An arginine on a glycine-rich loop is the most distinctive residue of this site on an S24/S26 family peptidase from Sphingomonadaceae. A strand with an accessible edge leads into the loop, and nearby a proline sits among aromatic side chains and a methionine. A 69-residue minibinder is modelled across this surface.

The target sequence: MCSTPQQPGLRSFIIYDDLPAGCIAFQVPDDSSAPHLHAGEFVVIDPADRDPAEGELFAITWKSNIQQDWQIVQMDLREGRYGRNGMMRNDTMWFVGAPAPQAMMSLAGRPVGPALRRCSGPYDDDYLRDIAHGRIIGLFQSPYPQLTEVVR

The starting binder: HVDVKVLSFKQLSKNNYLMEVLIDGKIKAEAHVFYKPETDNIFVATEEVDLTDELAQAIIDKFFEEIEQ

Modelled complex:
């Protein structure tokens, strides 16, 4: 069934040699997601899949980015207190940032290595859904040396 | 009973705020606050301290003092 990663905390990606229907290729613009993704690699984005998901990578554009640059982020849930005035509960909300260079998991399943290098939050689902271009579902490596034209 | 002093306050986006707070005169923490006035949804997270109901409410009280100025 599943295999153990060769290096703990390193992401594995499905490799696509042909773009799935409705998906786009996006060239990674810098090394901000290294060692998981390196500048110049192509990722496959599914524009129909914009719902936030724990530990997953997304292409987004911040509303403040006047140049409309696309950025790759990881979305993580973090615990906090929701509500006020005696009607509080433990709950989670989204934080986003660059994926950690290497994450090691505790026995409880929490990361014990470096956290997200730069993170912003909390956000609700609606906000993240609005700024997301889609989830990264894998890498694109065409068997022919052709580059797919990307948005931007 | 917990004492919270706001050391800095910044709105990062429409509903997202970052506060630096001093707790009981000795512990500094960053509090990430989400507040959506349309639904009165408020959420507080910190990484430096465990949030009790009392601490979370004290931070929220100071948050509202800041935005009502």
């Amino acid at each position: 069934m599943c295999s153990t990663p060769q290096q703990p905390g390193l992401r594995s990606f499905i490799i696509y040699d042909d773009l799935p229907a409705g998906c786009i290729a996006f060239q990674v613009p810098d090394d901000s997601s290294a060692p998981h993704l390196h500048a110049g690699e192509f990722v496959v984005i599914d524009p129909a899949d914009r719902d936030p998901a724990e530990g997953e990578l997304f292409a987004i554009t911040w509303k403040s980015n006047i140049q409309q640059d696309w950025q790759i982020v990881q979305m993580d849930l973090r615990e906090g207190r929701y509500g006020r005035n005696g009607m509080m509960r433990n709950d989670t909300m989204w934080f986003v940032g660059a994926p950690a260079p290497q994450a090691m998991m505790s026995l409880a399943g929490r990361p014990v290595g470096p956290a997200l290098r730069r993170c912003s939050g909390p956000y609700d689902d609606d906000y993240l859904r609005d700024i997301a271009h889609g989830r990264i579902i894998g890498l694109f490596q065409s068997p022919y040396p052709q580059l797919t034209e990307v948005v931007r | 009973h917990v004492d919270v002093k706001v050391l800095s306050f910044k709105q990062l986006s429409k509903n997202n705020y970052l506060m630096e707070v001093l707790i009981d005169g000795k512990i500094k923490a960053e509090a990430h606050v989400f507040y959506k006035p349309e639904t009165d949804n408020i959420f507080v997270a910190t990484e430096e301290v465990d949030l009790t109901d009392e601490l979370a409410q004290a931070i929220i009280d100071k948050f509202f003092e800041e935005i009502e100025q």

All structures and outcomes here are computed predictions, untested by experiment. Each round alters the best design so far, called the reference. Changes are always in the binder, and every residue numbered 78 or higher, including that arginine, Arg84, belongs to the target.

## Round 1: F64Y

F64Y adds a hydroxyl to Phe64, which rests against the target's Arg84 from the binder's helix. Were the binder to take it on, the predicted result would be a large loss of binding.

Tyr64 makes no lasting target contact, and the binder's Ile42 also leaves Arg84. The hydroxyl may be hard to accommodate without disturbing the packing around the loop.

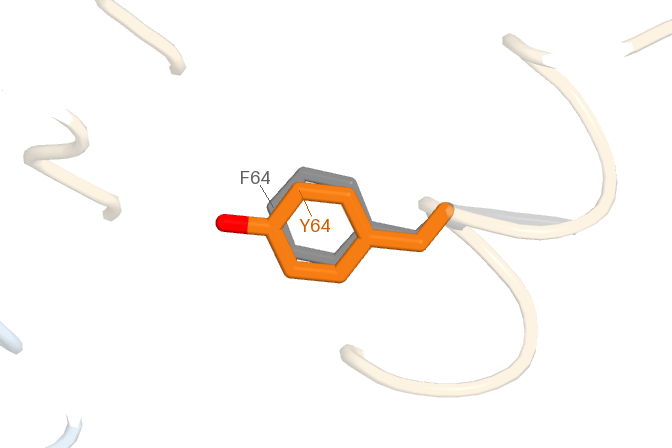
F64Y, with the old binder laid onto the new pose, the old side chain gray and the new one orange; target residues, blue in close-ups, are too distant to appear here. Here and below, any dashes link polar atoms that lie close in one sampled model; the text follows the consensus of the predictions, so the two can differ.

## Round 2: F64I

F64I trades the same ring beside Arg84 for a branched aliphatic side chain. Introducing it sharply decreases predicted affinity.

Ile64 still touches Arg84, but the binder's Ile60 shifts from that arginine to Met88, and Gln57 loses a hydrogen bond to Asn85. Hydrophobicity alone seems insufficient, so the flat shape of phenylalanine probably matters.

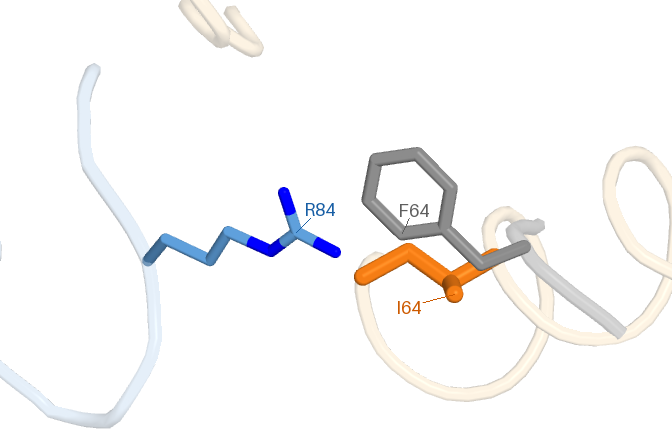
F64I beside the target's Arg84.

## Round 3: I60E

One helical turn away, Ile60 also lies against Arg84, and I60E makes it acidic. The affinity prediction points steeply down.

The variant cannot be placed reliably on the target. Glutamate beside arginine might suggest a salt bridge, but this position probably needs nonpolar packing, and burying a carboxylate is costly.

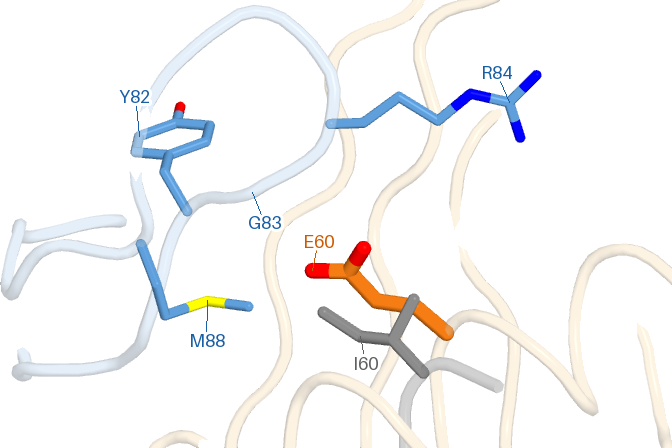
I60E with the target's Tyr82, Gly83, Arg84 and Met88.

## Round 4: F34Y+Q57D

F34Y+Q57D alters both sheet and helix. Phe34, on the third strand, covers the target's Met93, Pro122 and Asp124, while helical Gln57 hydrogen-bonds to the backbone and side chain of Asn85 and touches Met88. The variant is modelled as a severely compromised binder.

No dependable pose emerges. The added hydroxyl could disrupt packing, or the shorter aspartate could fall short of Asn85, but the effects cannot be separated.

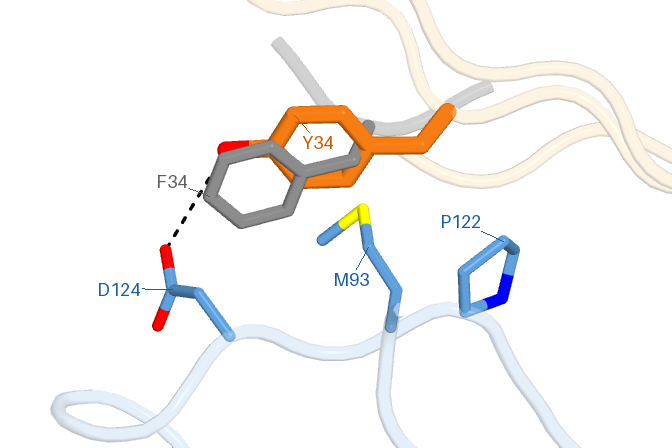
F34Y with the target's Met93, Pro122 and Asp124.

## Round 5: F34H

F34H puts a smaller, more polar ring where Phe34 meets Met93, Pro122 and Asp124. Engineered into the reference, it is predicted to loosen binding greatly.

His34 keeps Met93 and Pro122 but loses Asp124. Methionine and proline offer nonpolar surfaces, which an imidazole likely covers less well than a phenyl ring.

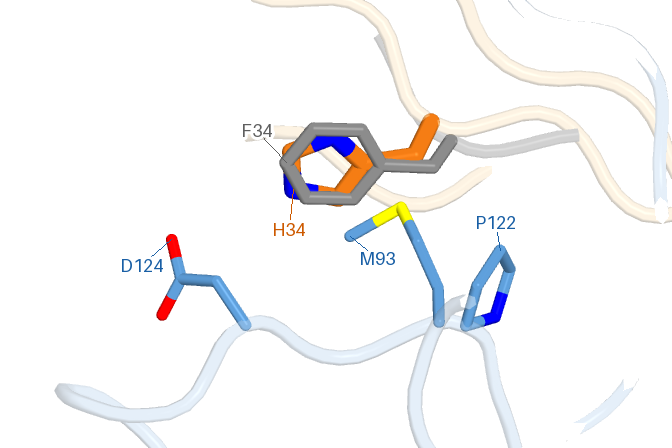
F34H with the target's Met93, Pro122 and Asp124.

## Round 6: K36H

Further along the third strand, Lys36 forms a salt bridge with the target's Asp124. With K36H introduced, computed affinity falls a long way.

The binder's placement becomes uncertain. Histidine is shorter than lysine and mostly uncharged at neutral pH, so it is probably a poor partner for the aspartate.

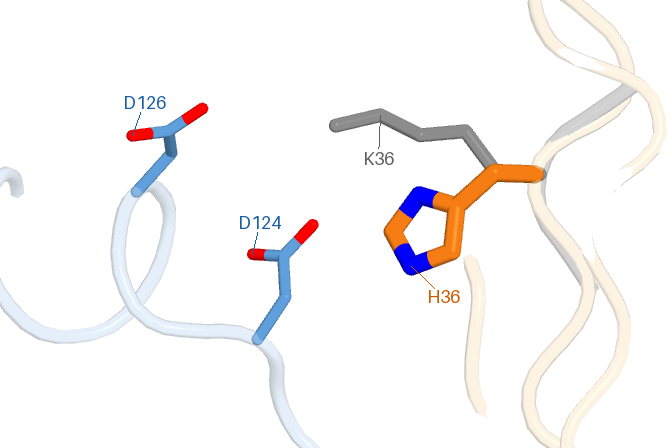
K36H, with the variant laid onto the earlier design's pose, near the target's Asp124 and Asp126.

## Round 7: I42E

Ile42, on the fourth strand, makes a backbone hydrogen bond with Gly83 and nestles against Gly83 and Arg84. Were the binder to adopt I42E, a large loss of binding would be expected.

There is no trustworthy pose to inspect. As at position 60, a charge seems unwelcome where a hydrophobic side chain meets the loop. The starting design remains the reference.

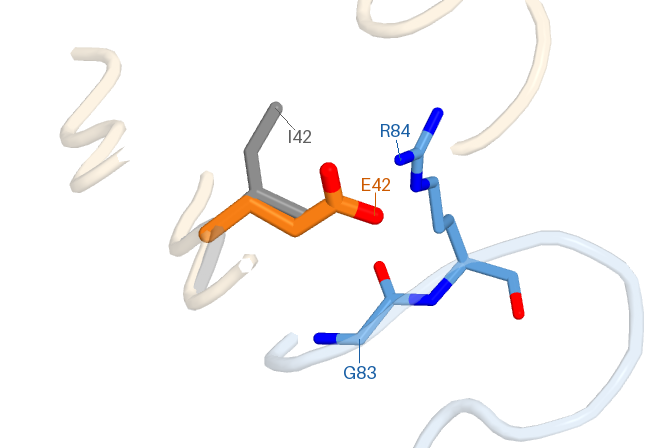
I42E, with the variant laid onto the earlier design's pose, beside the target's Gly83 and Arg84.

## Round 8: H32Y+A45Y

H32Y+A45Y places tyrosines on neighbouring strands. His32 sits against Phe95 and Pro122, while Ala45 only grazes Glu79, Gly80 and Phe95. Introducing the pair increases predicted affinity, and this variant becomes the reference.

Tyr32 keeps the histidine's partners. Tyr45 lies against Arg78, Glu79 and Phe95 and hydrogen-bonds to Arg78. Filling the space left by alanine is a plausible explanation, although neither change is tested alone.

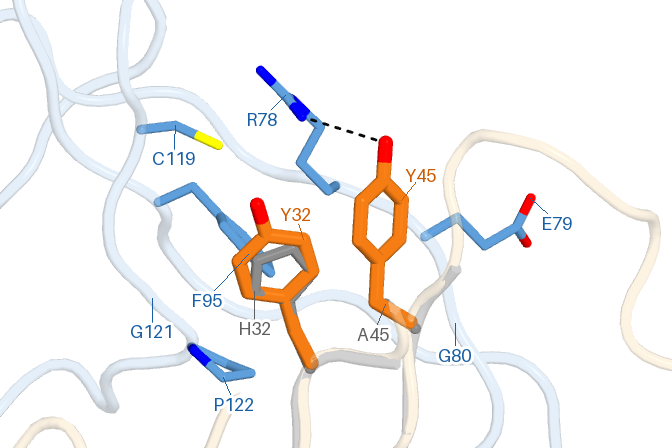
H32Y+A45Y among target residues including Arg78, Glu79, Phe95 and Pro122.

## Round 9: N16T

N16T changes the second strand, where Asn16 now touches Pro122 and Tyr123 and hydrogen-bonds to the latter. The variant behaves as an improved binder in the prediction, and the change is carried forward.

Thr16 contacts Gly121, Pro122 and Tyr123 and hydrogen-bonds to the backbone of Pro122, while Tyr32 gains contact with Gly121. Threonine suits strands, and its short reach may let this stretch of target backbone settle closer.

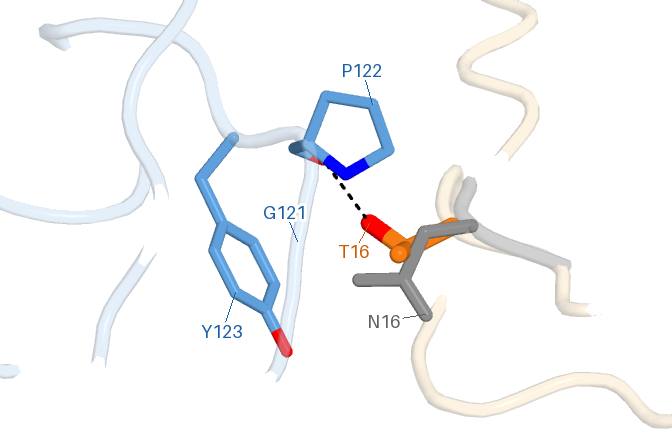
N16T with the target's Gly121, Pro122 and Tyr123.

## Round 10: F34W+V44L

F34W+V44L enlarges Phe34, over Met93, Pro122 and Asp124, and fourth-strand Val44, whose backbone pairs with that of Arg81. Built into the reference, the pair roughly preserves predicted binding and is not kept.

Trp34 retains the old partners and adds Tyr82, and Leu44 keeps the backbone bond. However, the Lys36 salt bridge disappears and Ile42 shifts its packing from Gly83 and Arg84 to Met88. Gains and losses may cancel.

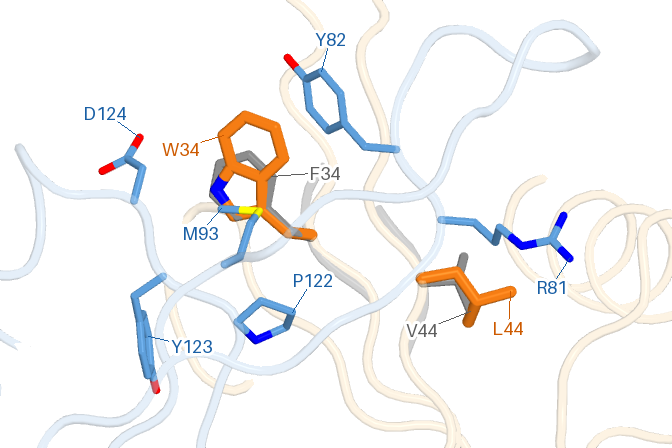
F34W+V44L with target residues including Arg81, Tyr82, Met93, Pro122 and Asp124.

## Round 11: F64K

F64K replaces the ring lying on Arg84 with a flexible, positive side chain. With it introduced, modelled affinity falls.

Lys64 finds no stable partner, and Arg84 loses both its salbridge to Asp40 and its contact with Ile42. Charge repulsion may contribute, but the common thread with tyrosine and isoleucine appears to be loss of the plain phenyl ring.

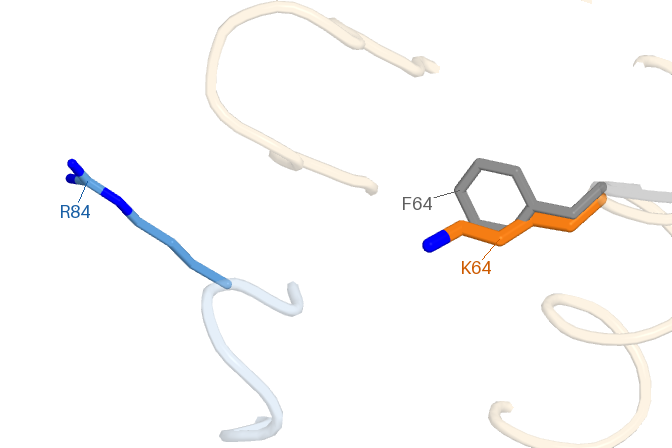
F64K near the target's Arg84.

## Round 12: V44L

V44L now comes alone, at the valine whose backbone bonds to Arg81. Were the binder to take it on, predicted binding would be about the same, so the reference stands.

Leu44 maintains the bond, though Tyr45 slips off Glu79. A contact made through the main chain plausibly tolerates a similar side chain.

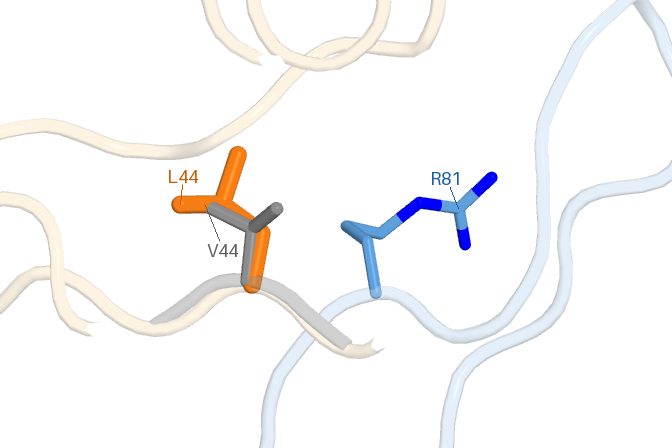
V44L beside the target's Arg81.

## Round 13: L12I

L12I moves the branch point of Leu12, a first-strand residue that just brushes Ser120 and Gly121. Introducing it leaves computed affinity essentially unchanged, and leucine stays.

Ile12 only skims those residues and Tyr123. The position is probably too peripheral for so modest a swap to matter.

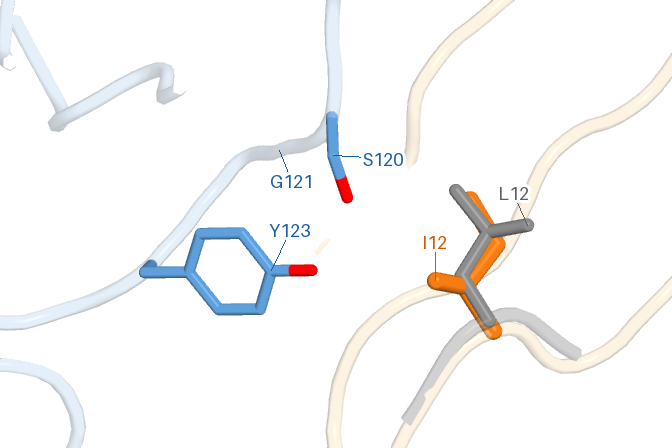
L12I near the target's Ser120, Gly121 and Tyr123.

## Round 14: I42T+L51Y

I42T+L51Y alters Ile42, against Gly83 and Arg84, and Leu51, a loop residue leaning on Arg81. The predicted affinity comes back lower.

Tyr51 keeps its contact and adds a hydrogen bond to the backbone of Arg81. Thr42 holds the backbone bond to Gly83 but loses the packing. That loss would fit with I42E, though either change could be responsible here.

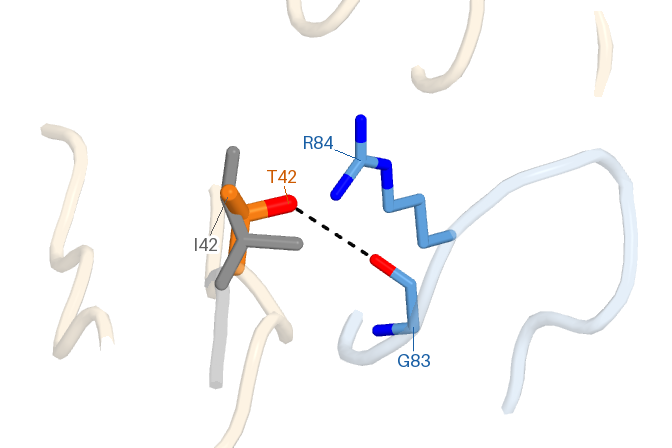
I42T with the target's Gly83 and Arg84.

## Round 15: F43L

F43L shrinks fourth-strand Phe43, which sits among Gly80, Tyr82, Thr92, Met93 and Pro122. The variant is predicted to be a much weaker binder.

Leu43 touches nearly the same residues, with Asp91 replacing Thr92, so the contacts alone explain little. A broad aromatic ring presumably fills this space more snugly.

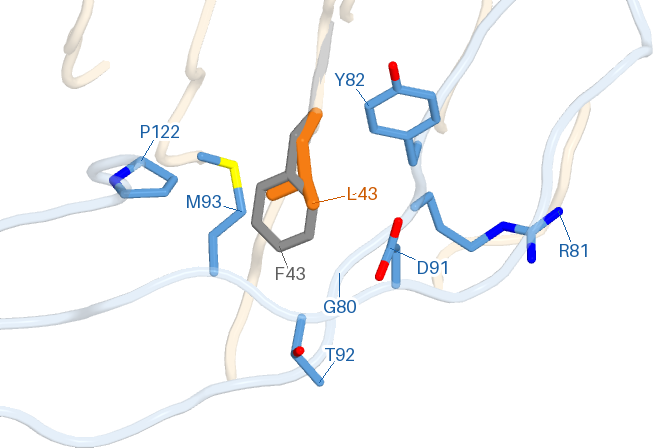
F43L among target residues including Gly80, Tyr82, Met93 and Pro122.

## Round 16: D40K+F64Y

D40K+F64Y changes fourth-strand Asp40, which forms a salt bridge with Arg84, and Phe64, which lies against it. Engineered into the reference, the pair loosens modelled binding.

Lys40 merely grazes Gly83, Tyr64 again lacks a steady contact, and Ile42 leaves Arg84. Reversing the charge is likely unfavorable, but F64Y was harmful alone in the starting design and could account for the decline.

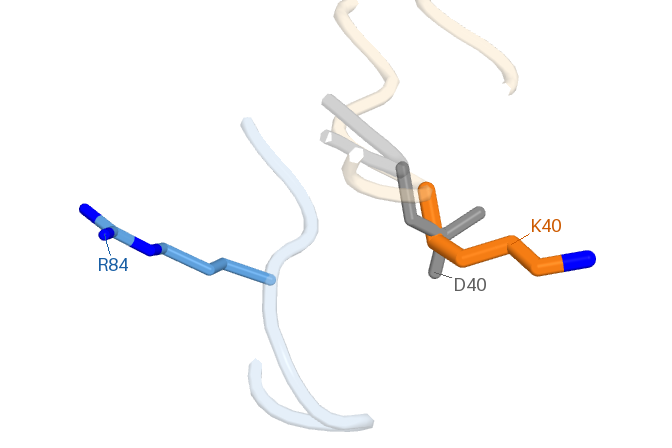
D40K near the target's Arg84.

## Round 17: Y32T+D40T

Y32T+D40T replaces Tyr32, over Phe95, Gly121 and Pro122, and Asp40, the charged partner of Arg84. With both threonines introduced, predicted affinity falls steeply.

Thr32 scarcely reaches the tyrosine's partners, and Thr40 makes only glancing contact with Gly83 and Asn85. Aromatic packing and a salt bridge vanish together, so their shares of the loss are unknown.

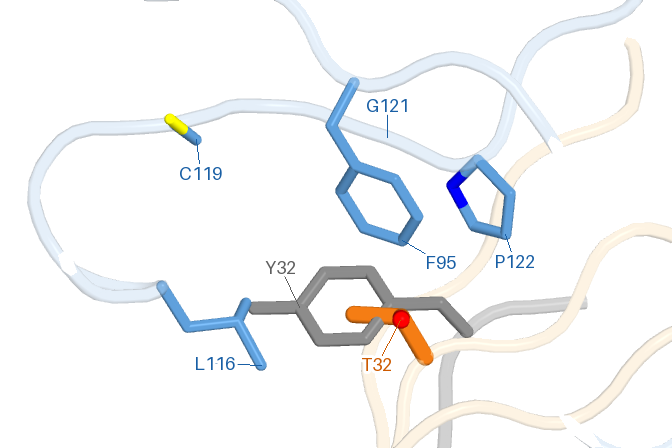
Y32T with target residues including Phe95, Gly121 and Pro122.

## What this target wants

The best design carries N16T+H32Y+A45Y. It is predicted to bind far better than the start, with a confidently modelled interface.

Its sequence: HVDVKVLSFKQLSKNTYLMEVLIDGKIKAEAYVFYKPETDNIFVYTEEVDLTDELAQAIIDKFFEEIEQ

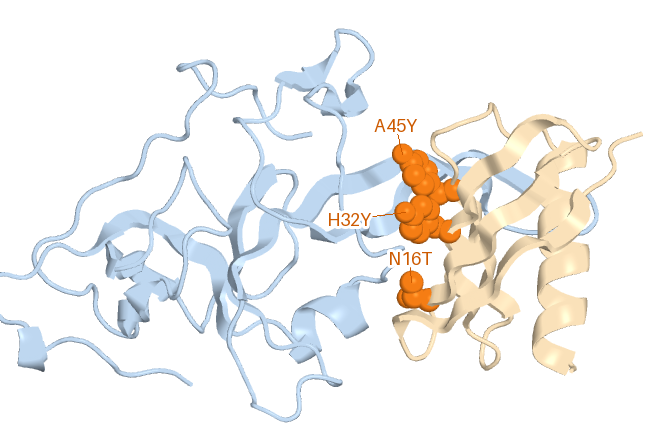
The whole final complex, with the target pale blue, the binder pale orange and the side chains that differ from the start as orange spheres.

The predictions favor a binder strand that pairs with the target's backbone at Arg81 and Gly83, through positions 44 and 42. Beside it, they favor aromatic rings over the surface formed by Tyr82, Met93, Phe95 and Pro122: phenylalanine at 43 and 34, and tyrosines, supported as a pair, at 32 and 45. Threonine at 16 suits the backbone around Pro122.

Around the target's Arg84, the preferred residues are nonpolar, with isoleucine at 42 and 60 and phenylalanine at 64. Polar contacts border the packing, with Lys36 facing Asp124, Asp40 facing Arg84 and Gln57 reaching Asn85, although positions 40 and 57 are only ever changed alongside others.

Conservative swaps at 12 and 44 make little predicted difference. The predictions argue against smaller side chains at 34 and 43, histidine at 36, and tyrosine, isoleucine or lysine at 64. They also disfavor glutamate at 42 or 60, however inviting the nearby arginine looks.